Client: Which surface of the target does this minibinder cover?

Consultant: The target is the putative oxidoreductase DltE from Bacteroidota. The binder covers the strand at the start of the target's sequence and the largely hydrophobic helix faces on either side. All structures and binding effects here come from computation, and none has been tested experimentally.

Client: Here are the sequences.

Target: MINVTSGLAFVPYTKVPVYSATKAFFHSFTLSLQYLLQSKNIEVIEIIPPALNTDLGGKGLHDAAPPVSDFIQAIFNQLQAGKTELTFSFSEVLVKANPEELKSAFQRLNPS

Starting binder, 74 residues: MKYYLTIPGYLIELEKEELLREALAVVVEAQNNGDSDEETAKKLKKILNEKGFSITSSFKEQDAAIFKIADEQQ

How do they fit together?

Consultant: The binder's first strand pairs with the target's Ile2 and Val4 through backbone hydrogen bonds. Its first helix runs past the target's Pro49, Phe71 and Phe76, and its third past the target's Phe25, Phe29 and Leu37. Binder aspartates form salt bridges with the target's Lys23 and Lys40.

Client: Each step edits the current lead, initially this starting binder. What does Ile69Val do?

Consultant: Predicted binding is essentially unchanged, so the lead stays. In the third helix, Ile69 only grazes the target's Ile42, and the shorter valine makes no lasting contact. That touch seems to contribute little.

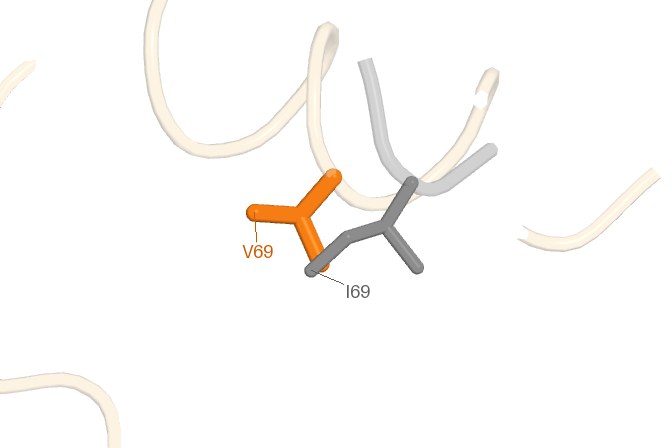
Ile69Val, with the old side chain gray and the new one orange; target residues, blue in these close-ups, are too distant to appear here. Here and below, any dashes link polar atoms that lie close in one sampled model; a bond that most other predictions lack is treated as absent in the text.

Client: What about Asp37Trp?

Consultant: It is predicted to bind far more weakly. Asp37, in the second helix, forms the salt bridge with the target's Lys23. Tryptophan removes the charge and adds a bulky ring, either of which could hurt. The variant cannot be placed reliably, so its contacts are unknown.

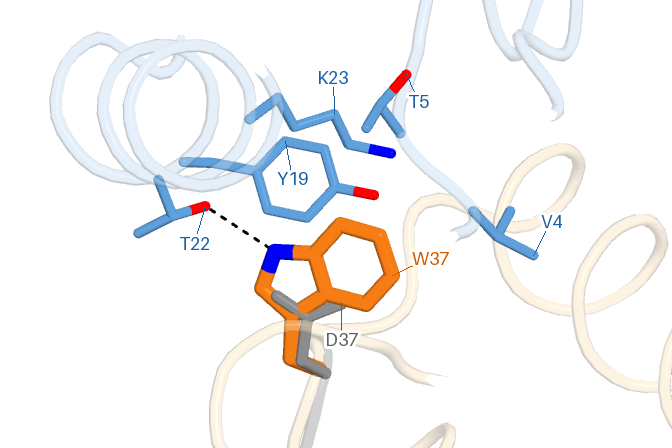
Asp37Trp beside the target's Tyr19, Thr22 and Lys23.

Client: And Tyr4Phe/Gln62Met?

Consultant: That pair makes a poorer predicted binder. Phe4 keeps the tyrosine's strand pairing and its contact with the target's Met1. In the third helix, Met62 rests against the target's Phe26, which glutamine only brushed. However, the binder's Phe67 loses the target's Leu33 and Leu37. That may be the cost, but neither edit can be singled out.

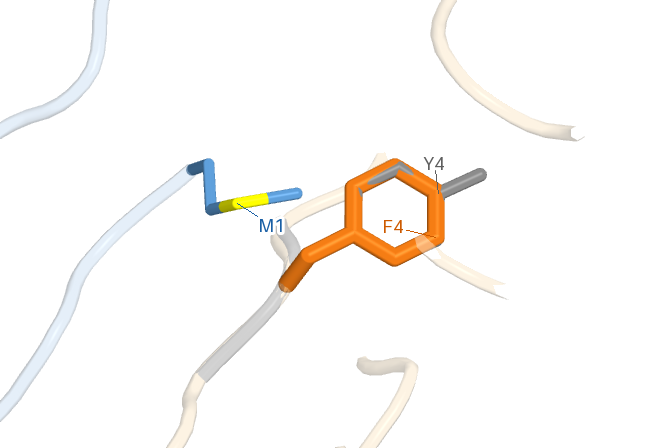
Tyr4Phe with the target's Met1.

Client: How does Leu5Tyr/Asp63Met fare?

Consultant: Much weaker binding is predicted. Leu5, on the pairing strand, lies against the target's Ile2, while Asp63 in the third helix just reaches the target's Phe29. Tyrosine may be too large beside the paired strands, but no dependable complex emerges, and the edits cannot be separated.

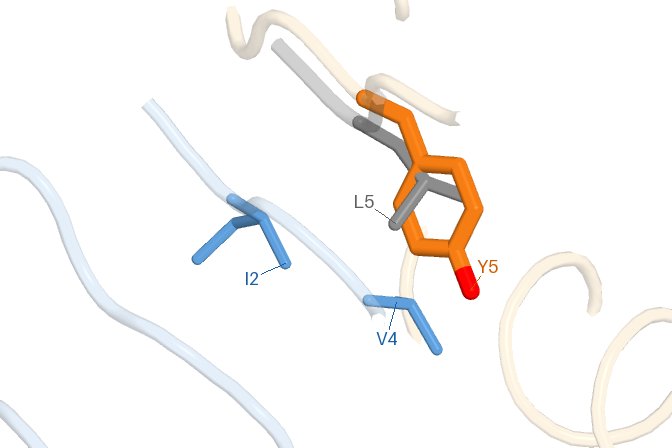
Leu5Tyr near the target's Ile2 and Val4.

Client: What happens with Asp71Glu?

Consultant: It is about as good a predicted binder as the current lead, which stays. Glutamate keeps the charge but loses Asp71's salt bridge with the target's Lys40. This bridge, near the end of the third helix, therefore looks dispensable.

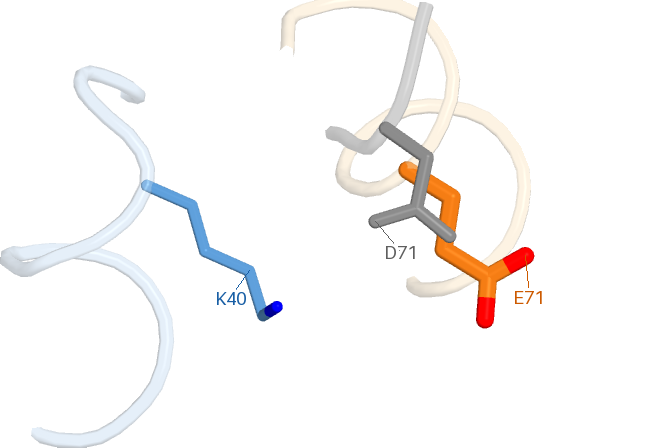
Asp71Glu and the target's Lys40.

Client: Next is Val28Ile/Phe59Tyr.

Consultant: This variant is predicted to bind more weakly. In the first helix, Ile28 keeps valine's contacts with the target's Pro49 and Phe71 and adds Val68. In the third, Tyr59 still meets the target's Phe25. Elsewhere, the binder's Pro8 loses the target's Thr22, and Phe67 again loses Leu33 and Leu37. Local gains may come at the expense of the wider fit.

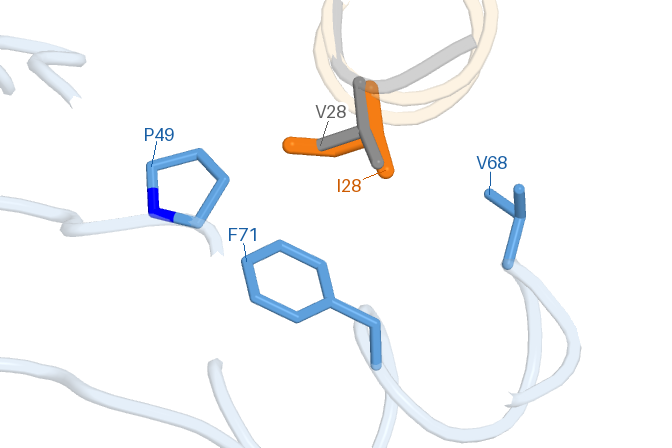
Val28Ile among the target's Pro49, Val68 and Phe71.

Client: What about Asp37Val/Gln62Met?

Consultant: It is a much poorer predicted binder, with no trustworthy placement. Valine cannot form Asp37's bridge to the target's Lys23. Two very different uncharged replacements have now fared badly, suggesting that the charge matters, although Met62 near the target's Phe26 could share the blame here.

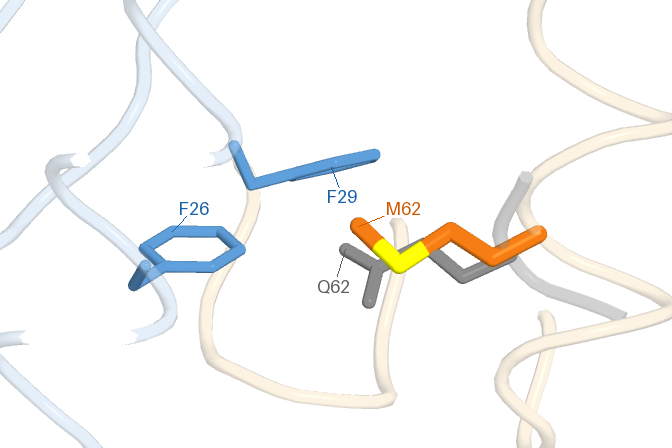
Gln62Met near the target's Phe26 and Phe29.

Client: And Gln31Ala?

Consultant: Predicted binding weakens sharply. From the first helix, Gln31 hydrogen-bonds to the backbone of the target's Thr5 and leans against Pro49. Alanine is too short to do the same. The variant's position is uncertain, so either the lost bond or the lost bulk could be responsible.

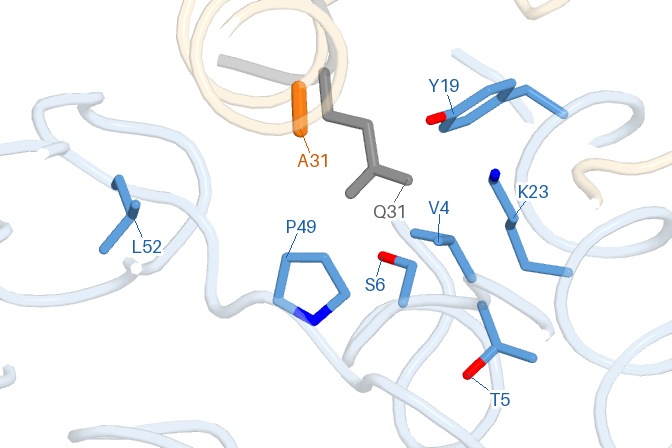
Gln31Ala near the target's Thr5, Ser6 and Pro49.

Client: How does Gln31Met/Gln62Met do?

Consultant: It too is predicted to bind far more weakly, and its arrangement on the target is unresolved. Methionine preserves the reach of Gln31 but cannot replace its hydrogen bond to the target's Thr5. With Met62 also present, this step cannot tell us whether that bond is needed.

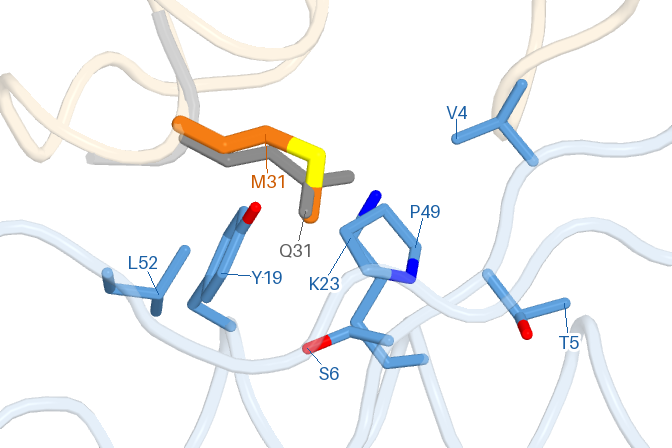
Gln31Met with the target's Thr5, Ser6 and Pro49.

Client: What does Phe67Val do?

Consultant: It gives a poorer predicted binder. Phe67 extends from the third helix across the target's Leu33, Leu36 and Leu37, whereas valine holds none of them. Hydrophobic character alone appears insufficient without the size to reach this leucine patch.

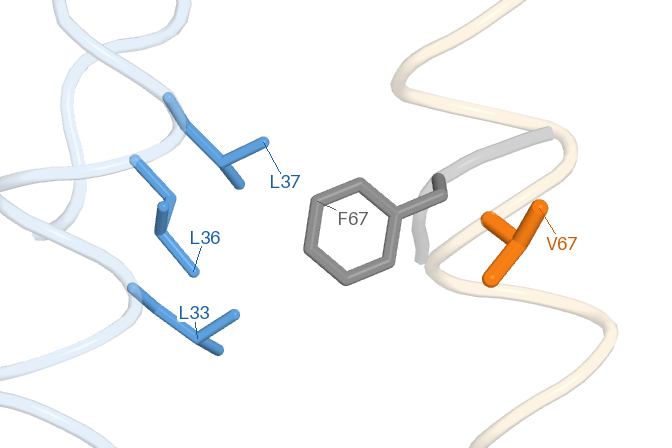
Phe67Val facing the target's Leu33, Leu36 and Leu37.

Client: Now Thr6Val/Ala25Ile.

Consultant: This pair is predicted to bind more tightly and becomes the current lead. Val6 keeps the strand pairing and the contact with the target's Met1, trades threonine's hydrogen bond to Asn3 for a nonpolar contact, and reaches Phe26. In the first helix, Ile25 settles against the target's Val68 and Ile72, which alanine hardly reached. Both plausibly bury more hydrophobic surface, despite a few contacts lost elsewhere, but their shares are unknown.

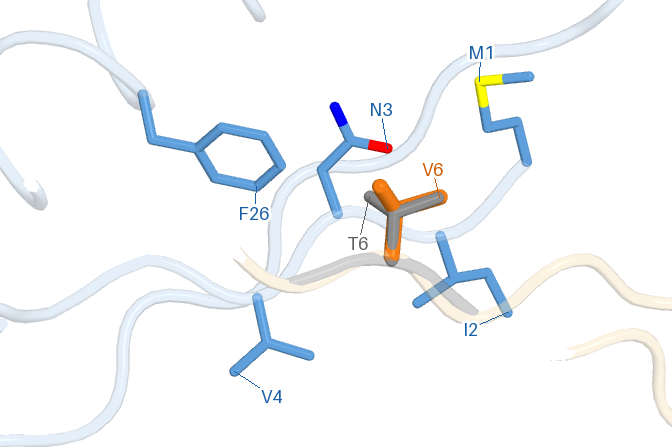
Thr6Val with the target's Met1, Ile2, Asn3, Val4 and Phe26.

Client: What about Gln31Met alone, on this lead?

Consultant: Predicted binding hardly changes, and the edit is not kept. Met31 gives up the hydrogen bond to the target's Thr5 but retains Pro49 and adds Ser6. Set beside alanine, this suggests that filling the space can substitute for the bond. The earlier methionine result may reflect Met62 or the different lead.

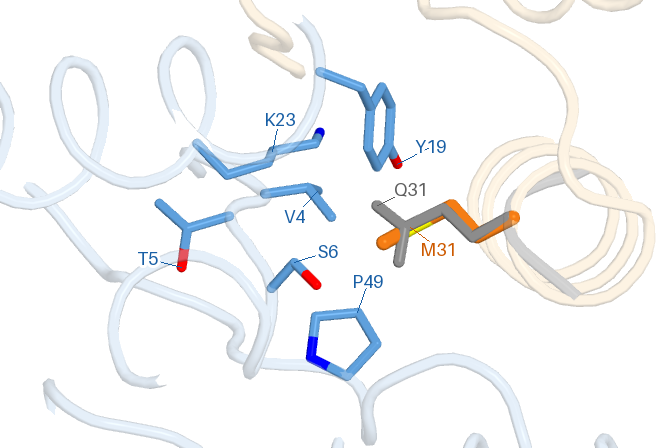
Gln31Met beside the target's Thr5, Ser6 and Pro49.

Client: And Leu20Glu/Glu72Asp?

Consultant: That is a far poorer predicted binder, and its contacts cannot be assigned reliably. Leu20, in the first helix, sits against the target's Ile2 and Phe76, while the binder's Glu72 has no persistent partner. Putting a charge between those nonpolar residues is the likelier problem, though the edits come together.

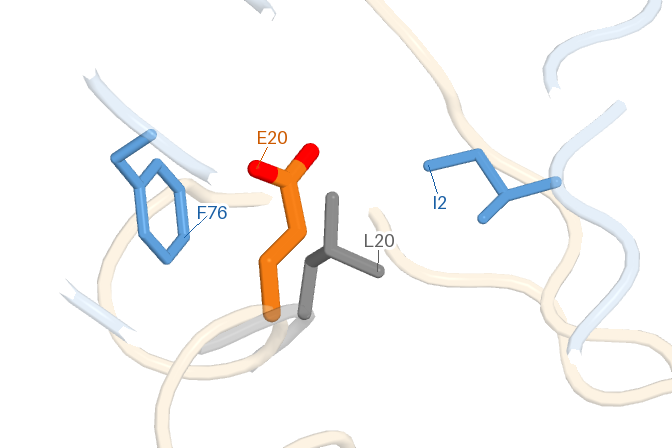
Leu20Glu near the target's Ile2 and Phe76.

Client: How does Leu24Phe turn out?

Consultant: It is predicted to bind much more weakly. Leu24, a turn further along that helix, touches the target's Ile47 and Phe76. Phenylalanine keeps both and adds Ile2, Ile72 and Ile75, so the contacts alone do not explain the drop. The rigid ring may crowd a pocket that leucine already fills.

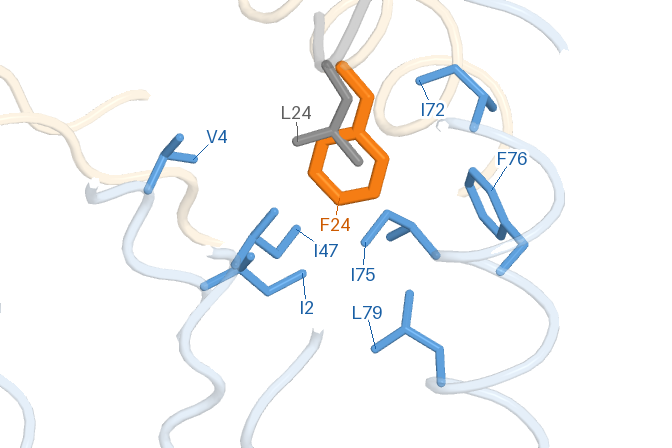
Leu24Phe among the target's Ile2, Ile47, Ile72, Ile75 and Phe76.

Client: What about Leu20Gln/Leu24Ala?

Consultant: The prediction is weaker binding. Gln20 still touches the target's Ile2, but Ala24 scarcely reaches Ile47, and both let go of the target's Phe76, as does the binder's Glu17. The third helix gains some contacts, apparently too little to offset uncovering this hydrophobic patch.

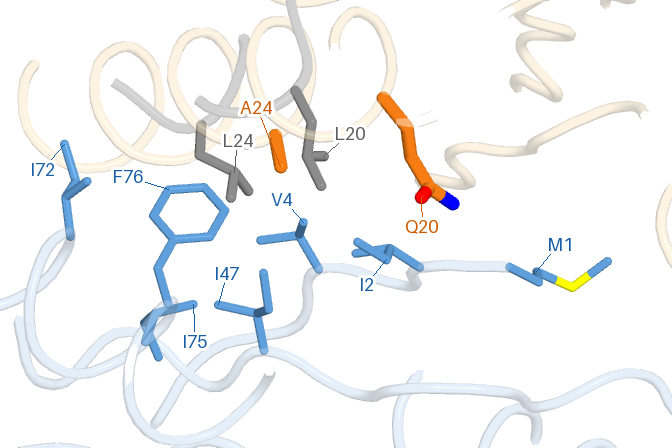
Leu20Gln/Leu24Ala with the target's Ile2, Ile47 and Phe76.

Client: And Asn32Ile?

Consultant: It makes a much poorer predicted binder. Asn32, in the first helix, only skims the target's Leu52 and Val68; isoleucine instead touches Asn53. The contacts give no clear cause, though a branched nonpolar side chain may suit this partly polar loop badly.

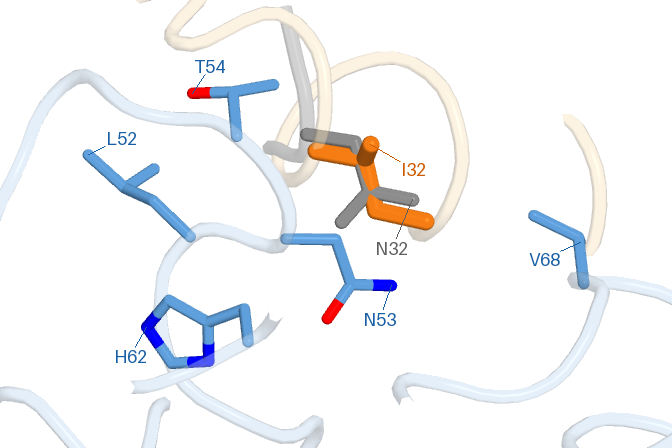
Asn32Ile near the target's Leu52, Asn53 and Val68.

Client: What does Leu20Asp/Gln73Ile do?

Consultant: Far weaker binding is predicted, without a credible bound arrangement. Gln73, at the end of the third helix, only grazes the target's Lys40. Aspartate again brings a charge to Leu20's place by the target's Ile2 and Phe76. Every polar replacement there has accompanied a decline, though always alongside another edit.

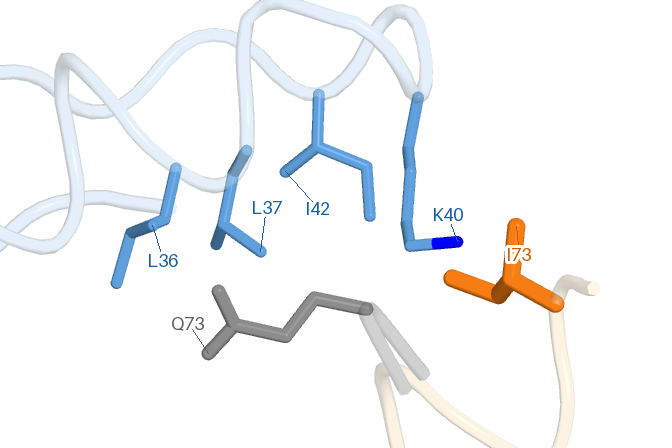
Gln73Ile, laid onto the earlier design's pose, near the target's Leu36, Leu37, Lys40 and Ile42.

Client: How about Asp63Leu?

Consultant: It is predicted to bind much more tightly and becomes the current lead. Asp63 has no stable target contact in the previous lead, whereas leucine lies against the target's Phe29. The binder's nearby Phe59 also engages the target's Phe25, Phe26 and Phe29. Removing a charge from this aromatic face probably lets the third helix seat better. That casts suspicion on Tyr5 in the earlier Leu5Tyr/Asp63Met pair, without clearing methionine.

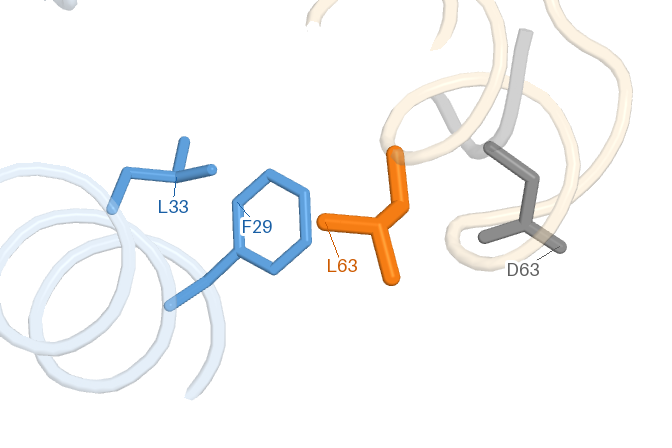
Asp63Leu with the target's Phe29 and Leu33, the old binder laid onto the new pose.

Client: And Leu11Ile/Gln31Met?

Consultant: This is a better predicted binder, and it takes over as the current lead. Position 11, in the second strand, makes no sustained target contact with either side chain. Met31 again trades the bond to the target's Thr5 for contact with Ser6, keeping Pro49. Since that edit alone was neutral on an earlier lead, the gain could come from Ile11, the newer background or the combination. The contacts do not settle it.

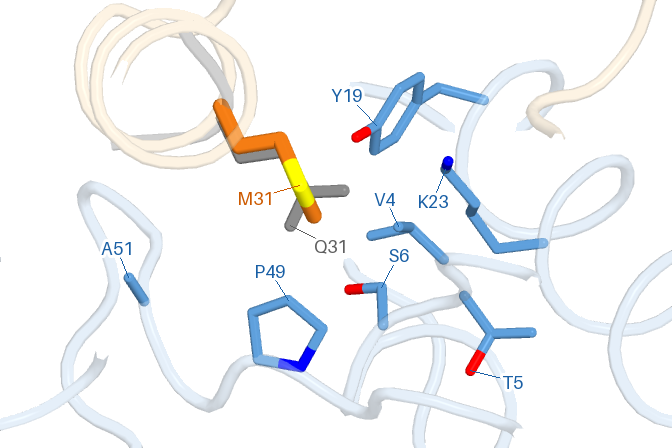
Gln31Met with the target's Thr5, Ser6, Pro49 and Ala51.

Client: Which design is best overall?

Consultant: The current lead, carrying Thr6Val/Leu11Ile/Ala25Ile/Gln31Met/Asp63Leu. It is predicted to bind far more tightly than the start, with a confidently modeled interface.

Its sequence is: MKYYLVIPGYIIELEKEELLREALIVVVEAMNNGDSDEETAKKLKKILNEKGFSITSSFKEQLAAIFKIADEQQ

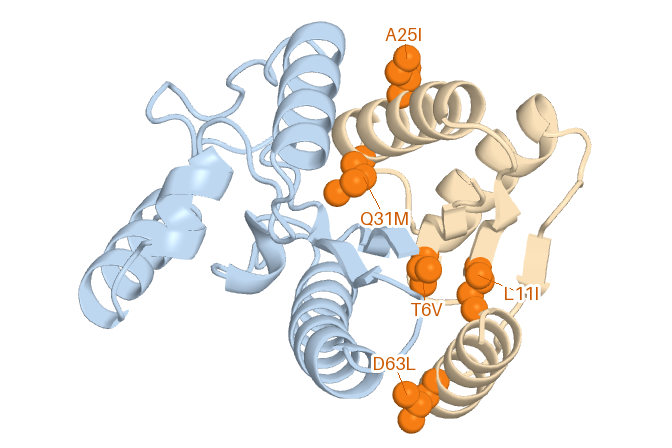
The whole final complex, with the target pale blue, the binder pale orange and side chains that differ from the start as orange spheres.

Client: So what does this target want from a binder?

Consultant: The predictions favor a strand paired with the target's Ile2 and Val4, flanked by well-fitted hydrophobic side chains. On the binder's third helix, they favor leucine at 63 and phenylalanine at 59 against the target's aromatic face around Phe29, with a large residue like Phe67 on Leu36 and Leu37. On the first helix, they favor leucines at 20 and 24 covering the target's Phe76. The binder's Val6 and Ile25 help as a pair, meeting the target's Phe26 and its Val68 and Ile72, respectively.

Binder position 31 seems to need a long side chain, glutamine or methionine, beside the target's Pro49. Asp37 is worth keeping opposite the target's Lys23, while the bridge to Lys40 appears optional.

The predictions argue against shrinking binder positions 31 or 67, phenylalanine at 24 and isoleucine at 32. Less certainly, because those edits came in pairs, they disfavor polar residues at 20, tyrosine at 5 and methionine at 62. Added contacts seem to help only where the side chain's size and chemistry suit the site.